Client: What is the target, and where does the binder sit?

Consultant: The target is a head completion/stabilization protein from Enterobacteriaceae. The site combines a loop with a helical surface, where hydrophobic side chains are bordered by charged ones. Every structure and binding outcome here is computed, not measured.

Client: The target sequence is: MNHPSMPFSGRGIEYQNVPVKNGISFWPDLNLAEFQKQRALPPNMDNSVMVIALLASVKEINDALGDVVRTHSAKGYATAKDVPGASAGDENELTAQYKKAVYARAKADLMGEFQTIGRRDTIPGQEGSDTRESLLAEASLVLRNMQGYGRVGIYKI

The starting design, a 72-residue minibinder, is: SSRDRSREIILELIAQNPEVHKLVIELFEKGFSKSEIAEIIEEALEEIEARGASSPSDIERILRRVLERYIS

Predicted structure:
Amino acid sequence: MNHPSMPFSGRGIEYQNVPVKNGISFWPDLNLAEFQKQRALPPNMDNSVMVIALLASVKEINDALGDVVRTHSAKGYATAKDVPGASAGDENELTAQYKKAVYARAKADLMGEFQTIGRRDTIPGQEGSDTRESLLAEASLVLRNMQGYGRVGIYKI
Amino acid sequence: SSRDRSREIILELIAQNPEVHKLVIELFEKGFSKSEIAEIIEEALEEIEARGASSPSDIERILRRVLERYIS
């Protein structure tokens, strides 16, 4: 029961509550512990590697959502939290979708690096159902939902 | 340990400091992988230790200088 033993939860033993700044005031900041909990990341991953992946994902997602920000800002909303919609806990619909896309994309990138370094020989059945492809598809679907299903020249019904 | 403390300060800088954040993003734009950036961060940690830096401001200064070497 010494150092090599891990809890069966699979969420890692320690989560650090590290806020991750967004760089764009419209979108919420991210959080390392929130990322780790929601995506059940592999054990022993370096916290810095995970934060770096979050920054890369934030950049990619923010670049993809430029029109969304412009549209909401033109309506007078200063932040995603100000946009009307369903809410639950500390999130509204838009902030929850945003974080879902960022975290899915970030984990997909991390799983790509695992493939490069010869991952997957360790603990069969402990990765859950996420694959790189399923995470990328999830992020893409969420982005399309945030952009509306008929972005340019098509009205959402 | 001193190394562990420096690593925690670096983590917070990467996550929250606007200037460090910008440098990390610039490395991504130049094509560095997450693993390569993590190696650059380890290089910074070695330099921090070699200089005996322990204050957050000294650690930030060294971290930024090391990151900037790769951005040219």
């Amino acid at each position: 029961m010494n150092h090599p033993s891990m809890p069966f939860s699979g969420r890692g033993i320690e989560y650090q509550n590290v806020p991750v700044k967004n760089g764009i005031s419209f979108w919420p900041d991210l959080n390392l512990a929130e990322f780790q909990k929601q995506r059940a990341l592999p054990p022993n991953m370096d916290n810095s590697v995970m934060v770096i992946a979050l920054l890369a994902s934030v950049k990619e997602i923010n670049d993809a959502l430029g029109d969304v920000v412009r549209t909401h800002s033109a309506k007078g909303y200063a932040t995603a939290k100000d946009v009307p919609g369903a809410s639950a806990g500390d999130e509204n619909e838009l902030t929850a979708q945003y974080k879902k896309a960022v975290y899915a994309r970030a984990k997909a990138d991390l799983m790509g690096e695992f493939q490069t370094i010869g991952r997957r020989d360790t603990i069969p059945g402990q990765e859950g159902s996420d694959t790189r492809e399923s995470l990328l598809a999830e992020a893409s679907l969420v982005l399309r939902n945030m952009q509306g299903y008929g972005r340019v020249g098509i009205y959402k019904i | 340990s001193s190394r562990d403390r420096s690593r925690e300060i670096i983590l917070e800088l990467i996550a929250q400091n606007p200037e460090v954040h910008k440098l990390v993003i610039e490395l991504f734009e130049k094509g560095f992988s997450k693993s390569e950036i993590a190696e650059i961060i380890e290089e910074a940690l070695e330099e921090i230790e070699a200089r005996g830096a322990s204050s957050p401001s000294d650690i930030e200064r060294i971290l930024r200088r090391v990151l900037e070497r790769y951005i040219s």

How do they meet?

Consultant: Binder helix 1 lies against target P19 to K21, N47 and V51. Helix 2 covers target I52, L55, A56 and K59, and helix 3 reaches target D109 and E113. Each trial changes the best binder so far, called the reference, and is compared with it.

Client: Does A15M/K34L improve recognition of the target?

Consultant: No, predicted recognition worsens greatly. In the reference, binder A15 rests on target V20 and shares a backbone hydrogen bond with target K21, while binder K34 lies against target I52, A53, D109, L110 and E113. The variant has no reliable pose. Methionine may crowd the loop, and leucine removes a positive charge beside acidic residues, but their effects cannot be separated.

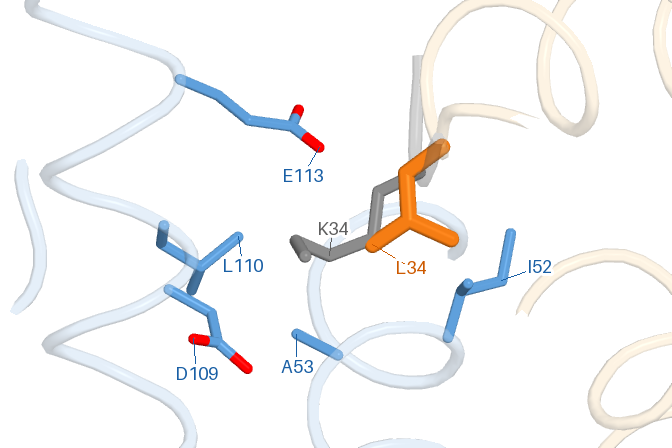
K34L overlaid on the reference pose near target I52, D109 and E113, with the old side chain gray, the new one orange and target residues blue. Each close-up shows one of several predicted models, with close polar atoms joined by dashes; the text counts only contacts that most of the models share.

Client: Is R7K a favourable change for binding?

Consultant: Yes, it is predicted to be highly favourable, and it becomes the reference. Neither arginine nor lysine at this helix 1 position keeps a steady target contact. Elsewhere, binder Q16 gains a hydrogen bond to the backbone of target P19. That may help, but the contacts do not readily explain so large a gain.

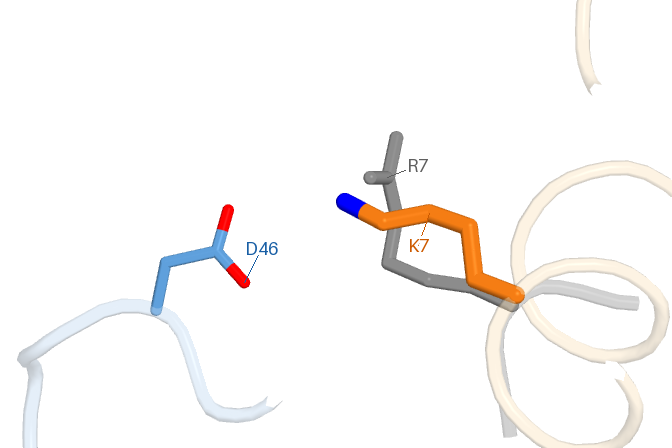
R7K shown with target D46.

Client: Is the H21W variant a stronger binder?

Consultant: No, it is predicted to be much weaker. Binder H21, in helix 2, sits against target K21 and L55, between the loop and a helix. With tryptophan, no dependable pose emerges, perhaps because the larger ring cannot fit there.

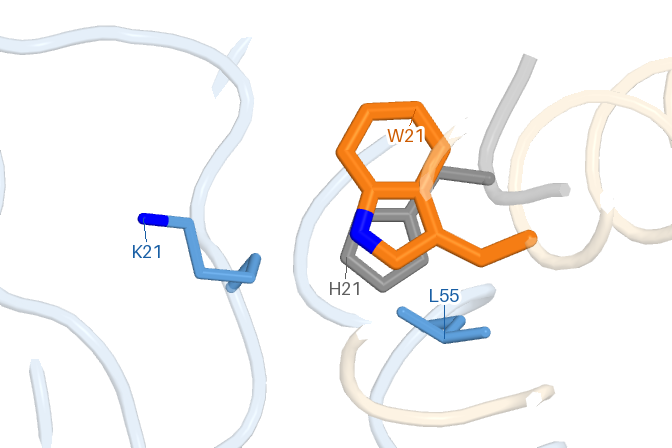
H21W beside target K21 and L55.

Client: Does the Q16T/S35A variant lose affinity?

Consultant: Yes, predicted affinity falls sharply. Binder Q16 in helix 1 hydrogen-bonds to the backbone of target P19 and leans on target K21; binder S35 in helix 3 bonds through its backbone to target E113. The variant cannot be placed reliably. Threonine may be too short to reach the loop, and alanine lacks serine's hydroxyl, so either could matter.

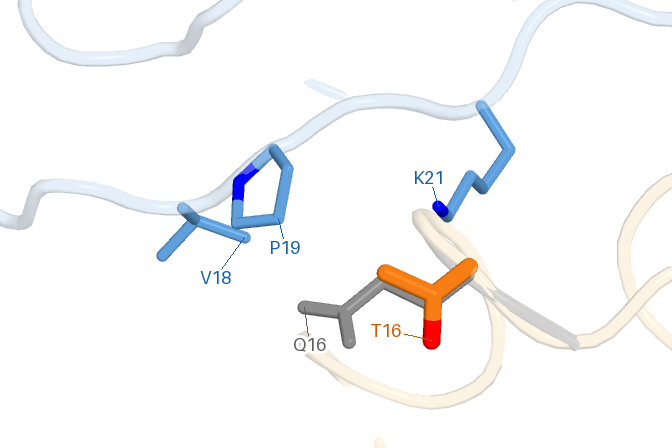
Q16T with target V18, P19 and K21.

Client: Does Q16L/I41A confer better recognition?

Consultant: No, modelled recognition is far poorer, with no trustworthy pose. Leucine cannot supply the side-chain hydrogen bond from binder Q16 to target P19. Alanine shortens binder I41, which meets target I52 from helix 3. The cost could come from polar bonding, hydrophobic packing or both.

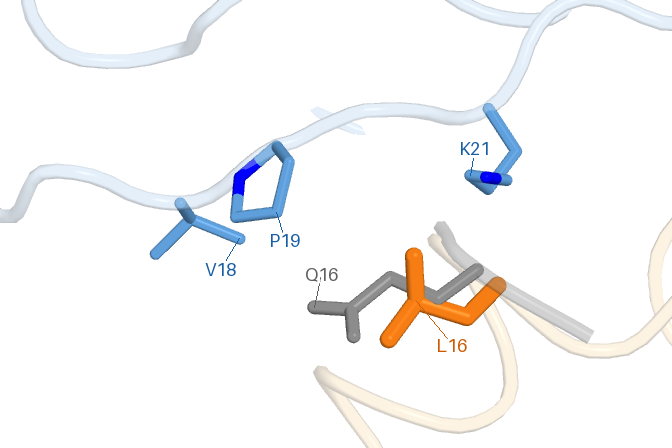
Q16L near target V18, P19 and K21.

Client: Could you say whether S33G is favourable?

Consultant: It is predicted to be unfavourable. Binder S33, in the loop before helix 3, only grazes target E113, and glycine holds no steady contact. Added flexibility may leave the neighbouring binder K34 and S35 less well positioned.

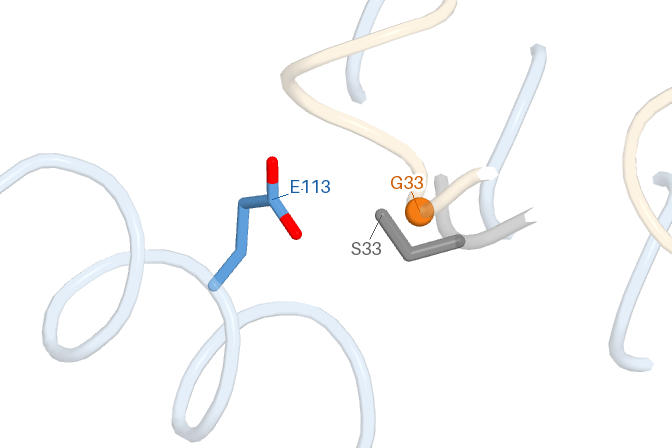
S33G shown with target E113.

Client: Does E29Q/K34I make a stronger binder?

Consultant: No, computed binding is far weaker. The reference has salt bridges from binder E29 in helix 2 to target K59, and from binder K34 to target D109. Both binder charges disappear, and the pose becomes uncertain. Charge pairing probably matters, though this trial isolates neither bridge.

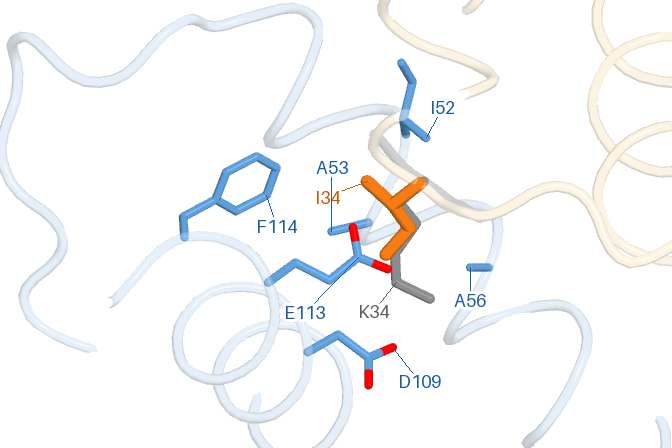
K34I overlaid on the reference pose among target I52, D109 and E113.

Client: Does A15K cost affinity?

Consultant: Yes, a large loss is predicted. Binder A15 sits close enough to the target loop to touch V20 and pair backbones with K21, whereas the lysine variant finds no convincing placement. This suggests there is room only for a small side chain, consistent with the earlier trial containing A15M.

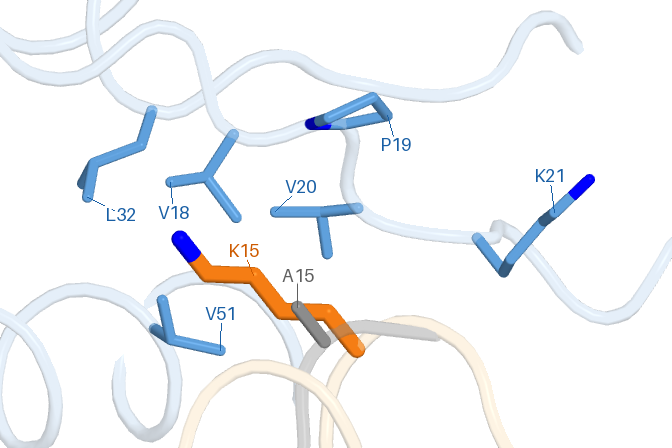
A15K overlaid on the reference pose by target V20, K21 and V51.

Client: Does A38E improve recognition?

Consultant: No, predicted recognition drops steeply. Binder A38 in helix 3 lightly brushes target V49 and I52. Glutamate packs against V49 but brings its negative charge near target E113. Repulsion plausibly outweighs the contacts gained elsewhere: a salt bridge from binder K7 to target D46, and binder L11 against target S48.

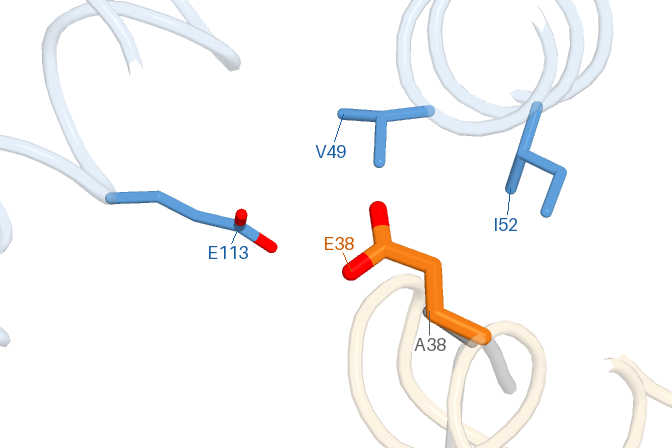
A38E with target V49, I52 and E113.

Client: Is I14L favourable for binding?

Consultant: Yes, the prediction is favourable, and I14L joins R7K in the reference. This helix 1 side chain shifts from target V51 to target S48, while binder K34 loses contact with target A53. Leucine is similarly hydrophobic but branches farther from the backbone, which may suit the helix or the local surface better.

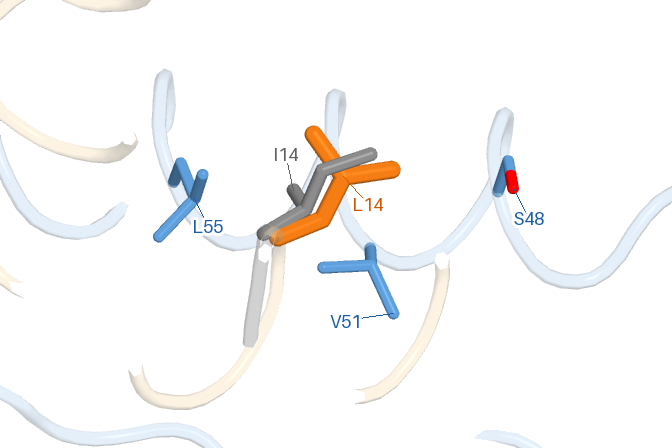
I14L beside target S48, V51 and L55.

Client: Is the L11R/V24L variant stronger?

Consultant: No, it is expected to bind much more weakly. Binder L11 in helix 1 rests on target N47 and V51, and binder V24 in helix 2 on target L55. No reliable pose remains. Arginine may bury a charge, or the larger leucine may crowd L55.

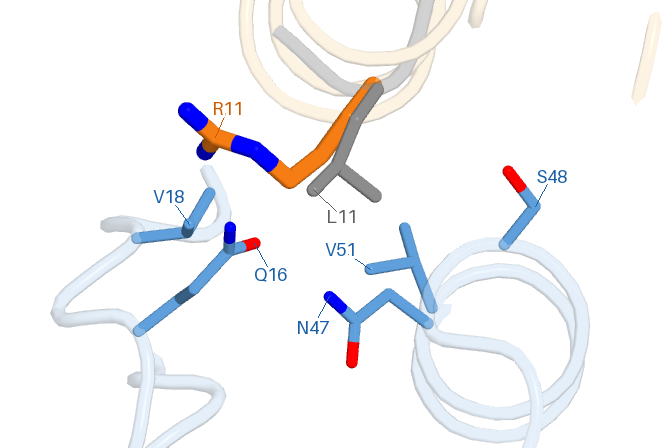
L11R overlaid on the reference pose near target V18, N47 and V51.

Client: Does F28S/E29L lose affinity?

Consultant: Yes, modelled affinity falls heavily, and the placement is uncertain. Binder F28 in helix 2 spans target I52, L55 and A56, a hydrophobic patch that serine could hardly cover. E29L also removes the charge paired with target K59. Either loss could be responsible.

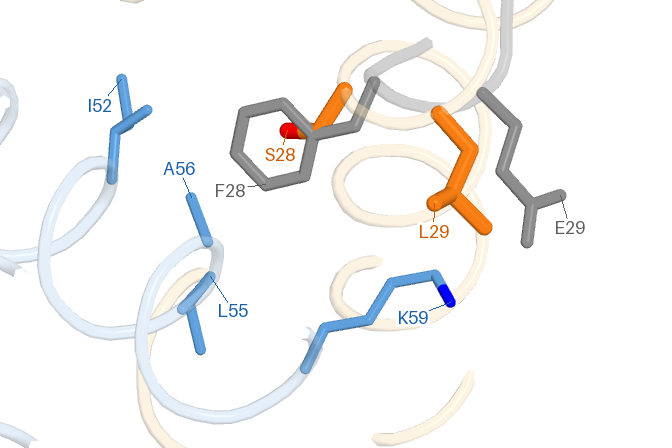
F28S/E29L overlaid on the reference pose with target I52, L55, A56 and K59.

Client: Does H21Q/I41V confer improved recognition?

Consultant: Yes, predicted recognition improves, and both changes enter the reference. Where histidine simply rests against target K21, binder Q21 hydrogen-bonds to its backbone and still touches target L55. Binder V41, like isoleucine, only skims target I52. The new bond is a plausible explanation, but valine's share is unknown.

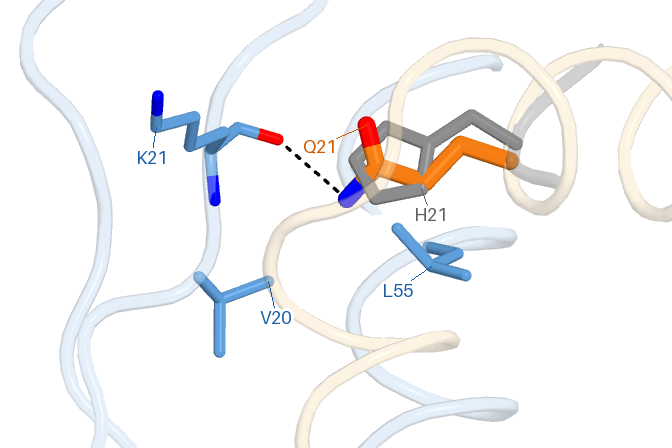
H21Q with target V20, K21 and L55.

Client: Would you call L11M favourable?

Consultant: It is predicted to be neutral, so the reference keeps leucine. Methionine retains target N47 and V51 and adds target V18, while binder A15 gains contact with target V51. The extra packing brings no evident benefit.

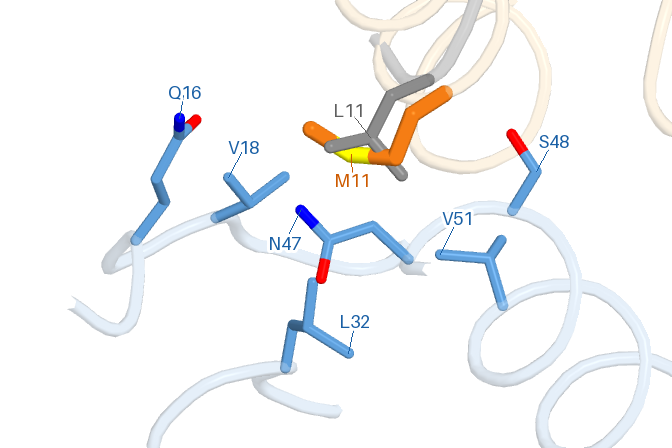
L11M among target V18, N47 and V51.

Client: Is L11F/V24H a stronger binder?

Consultant: No, predicted binding is much weaker. Rings replace the aliphatic side chains facing target N47, V51 and L55, and no dependable pose results. Phenylalanine may be too bulky, or histidine too large and polar against L55; the pair leaves that open.

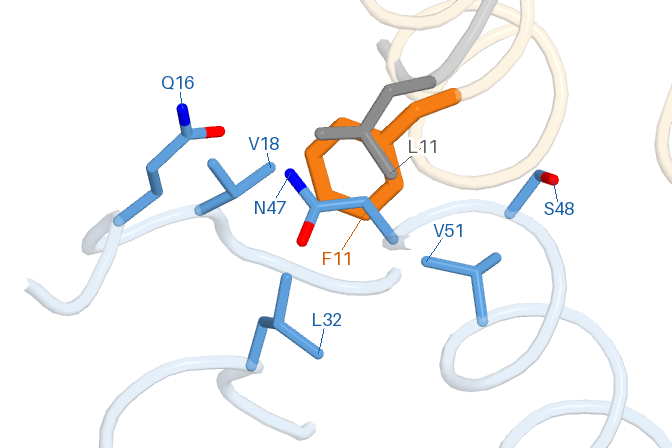
L11F near target V18, N47 and V51.

Client: Does the L14H variant lose affinity?

Consultant: Yes, computed affinity drops greatly. Binder L14 lies against target S48, but the histidine variant cannot be placed with confidence. Since isoleucine and leucine are both accommodated, a polar ring probably suits this position poorly.

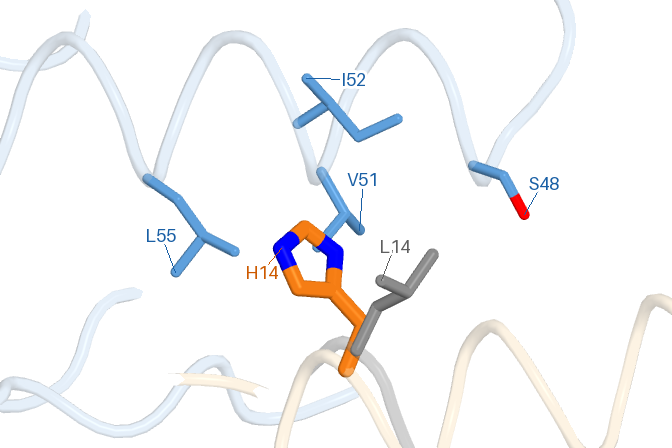
L14H overlaid on the reference pose by target S48, V51, I52 and L55.

Client: Does L11V improve recognition?

Consultant: No, predicted recognition is essentially unaffected, and the reference stays. Valine keeps target N47 and trades target V51 for S48, while binder E8 loses its hydrogen bond to target Q16. As with methionine, the position seems tolerant of nonaromatic hydrophobic side chains.

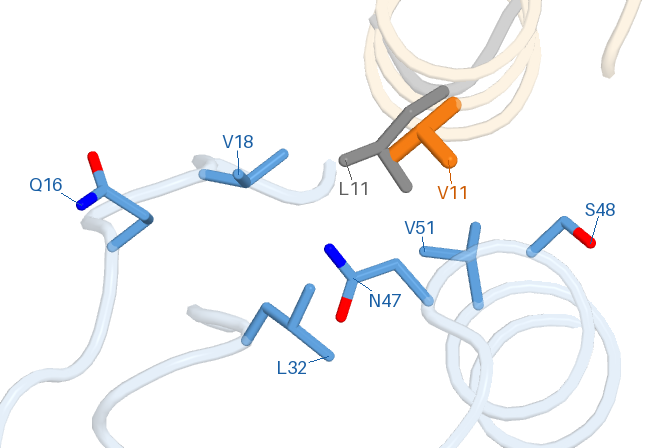
L11V with target Q16, N47, S48 and V51.

Client: Is L14Y/E29L favourable?

Consultant: No, it is predicted to be strongly unfavourable, with no reliable pose. Tyrosine puts a large ring where binder L14 meets target S48, and E29L removes the salt bridge to target K59. Both echo earlier losses, but neither change is isolated here.

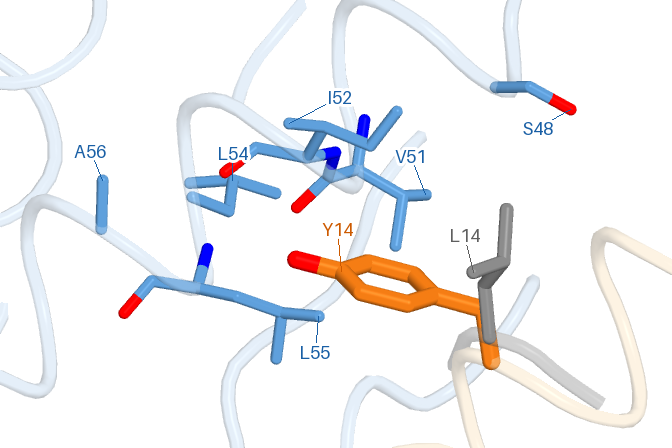
L14Y overlaid on the reference pose near target S48, V51, I52 and L55.

Client: Which design is best overall?

Consultant: The one carrying R7K/I14L/H21Q/I41V, predicted to bind far better than the start, with a confidently modelled interface. Its sequence is: SSRDRSKEIILELLAQNPEVQKLVIELFEKGFSKSEIAEIVEEALEEIEARGASSPSDIERILRRVLERYIS

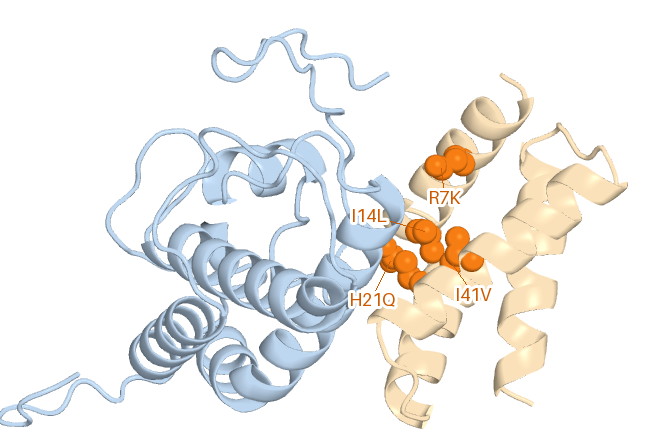
The final complex, with the target pale blue, the binder pale orange and side chains that differ from the start as orange spheres.

Client: What does this target want from a binder?

Consultant: The predictions favour a hydrophobic centre with matched polar edges. In the centre, binder V24, F28 and I37 together cover target I52, L55 and A56. Along binder helix 1, they favour leucine at 14, a small alanine at 15, and leucine, methionine or valine at 11. Lysine is preferred to arginine at 7, for unclear reasons.

At one edge, binder A15 and Q21 hydrogen-bond to the backbone of target K21, with binder Q16 against the same loop. Elsewhere, acidic binder E29 pairs with target K59, basic binder K34 pairs with target D109 and E113, and binder S35 hydrogen-bonds to E113. Support for these charged and polar contacts on the target helices comes from the models and paired changes, so their individual weight is uncertain.

In the binder, the predictions favour avoiding long side chains at 15, tryptophan at 21, rings at 14, glycine at 33 and a negative charge at 38, close to target E113.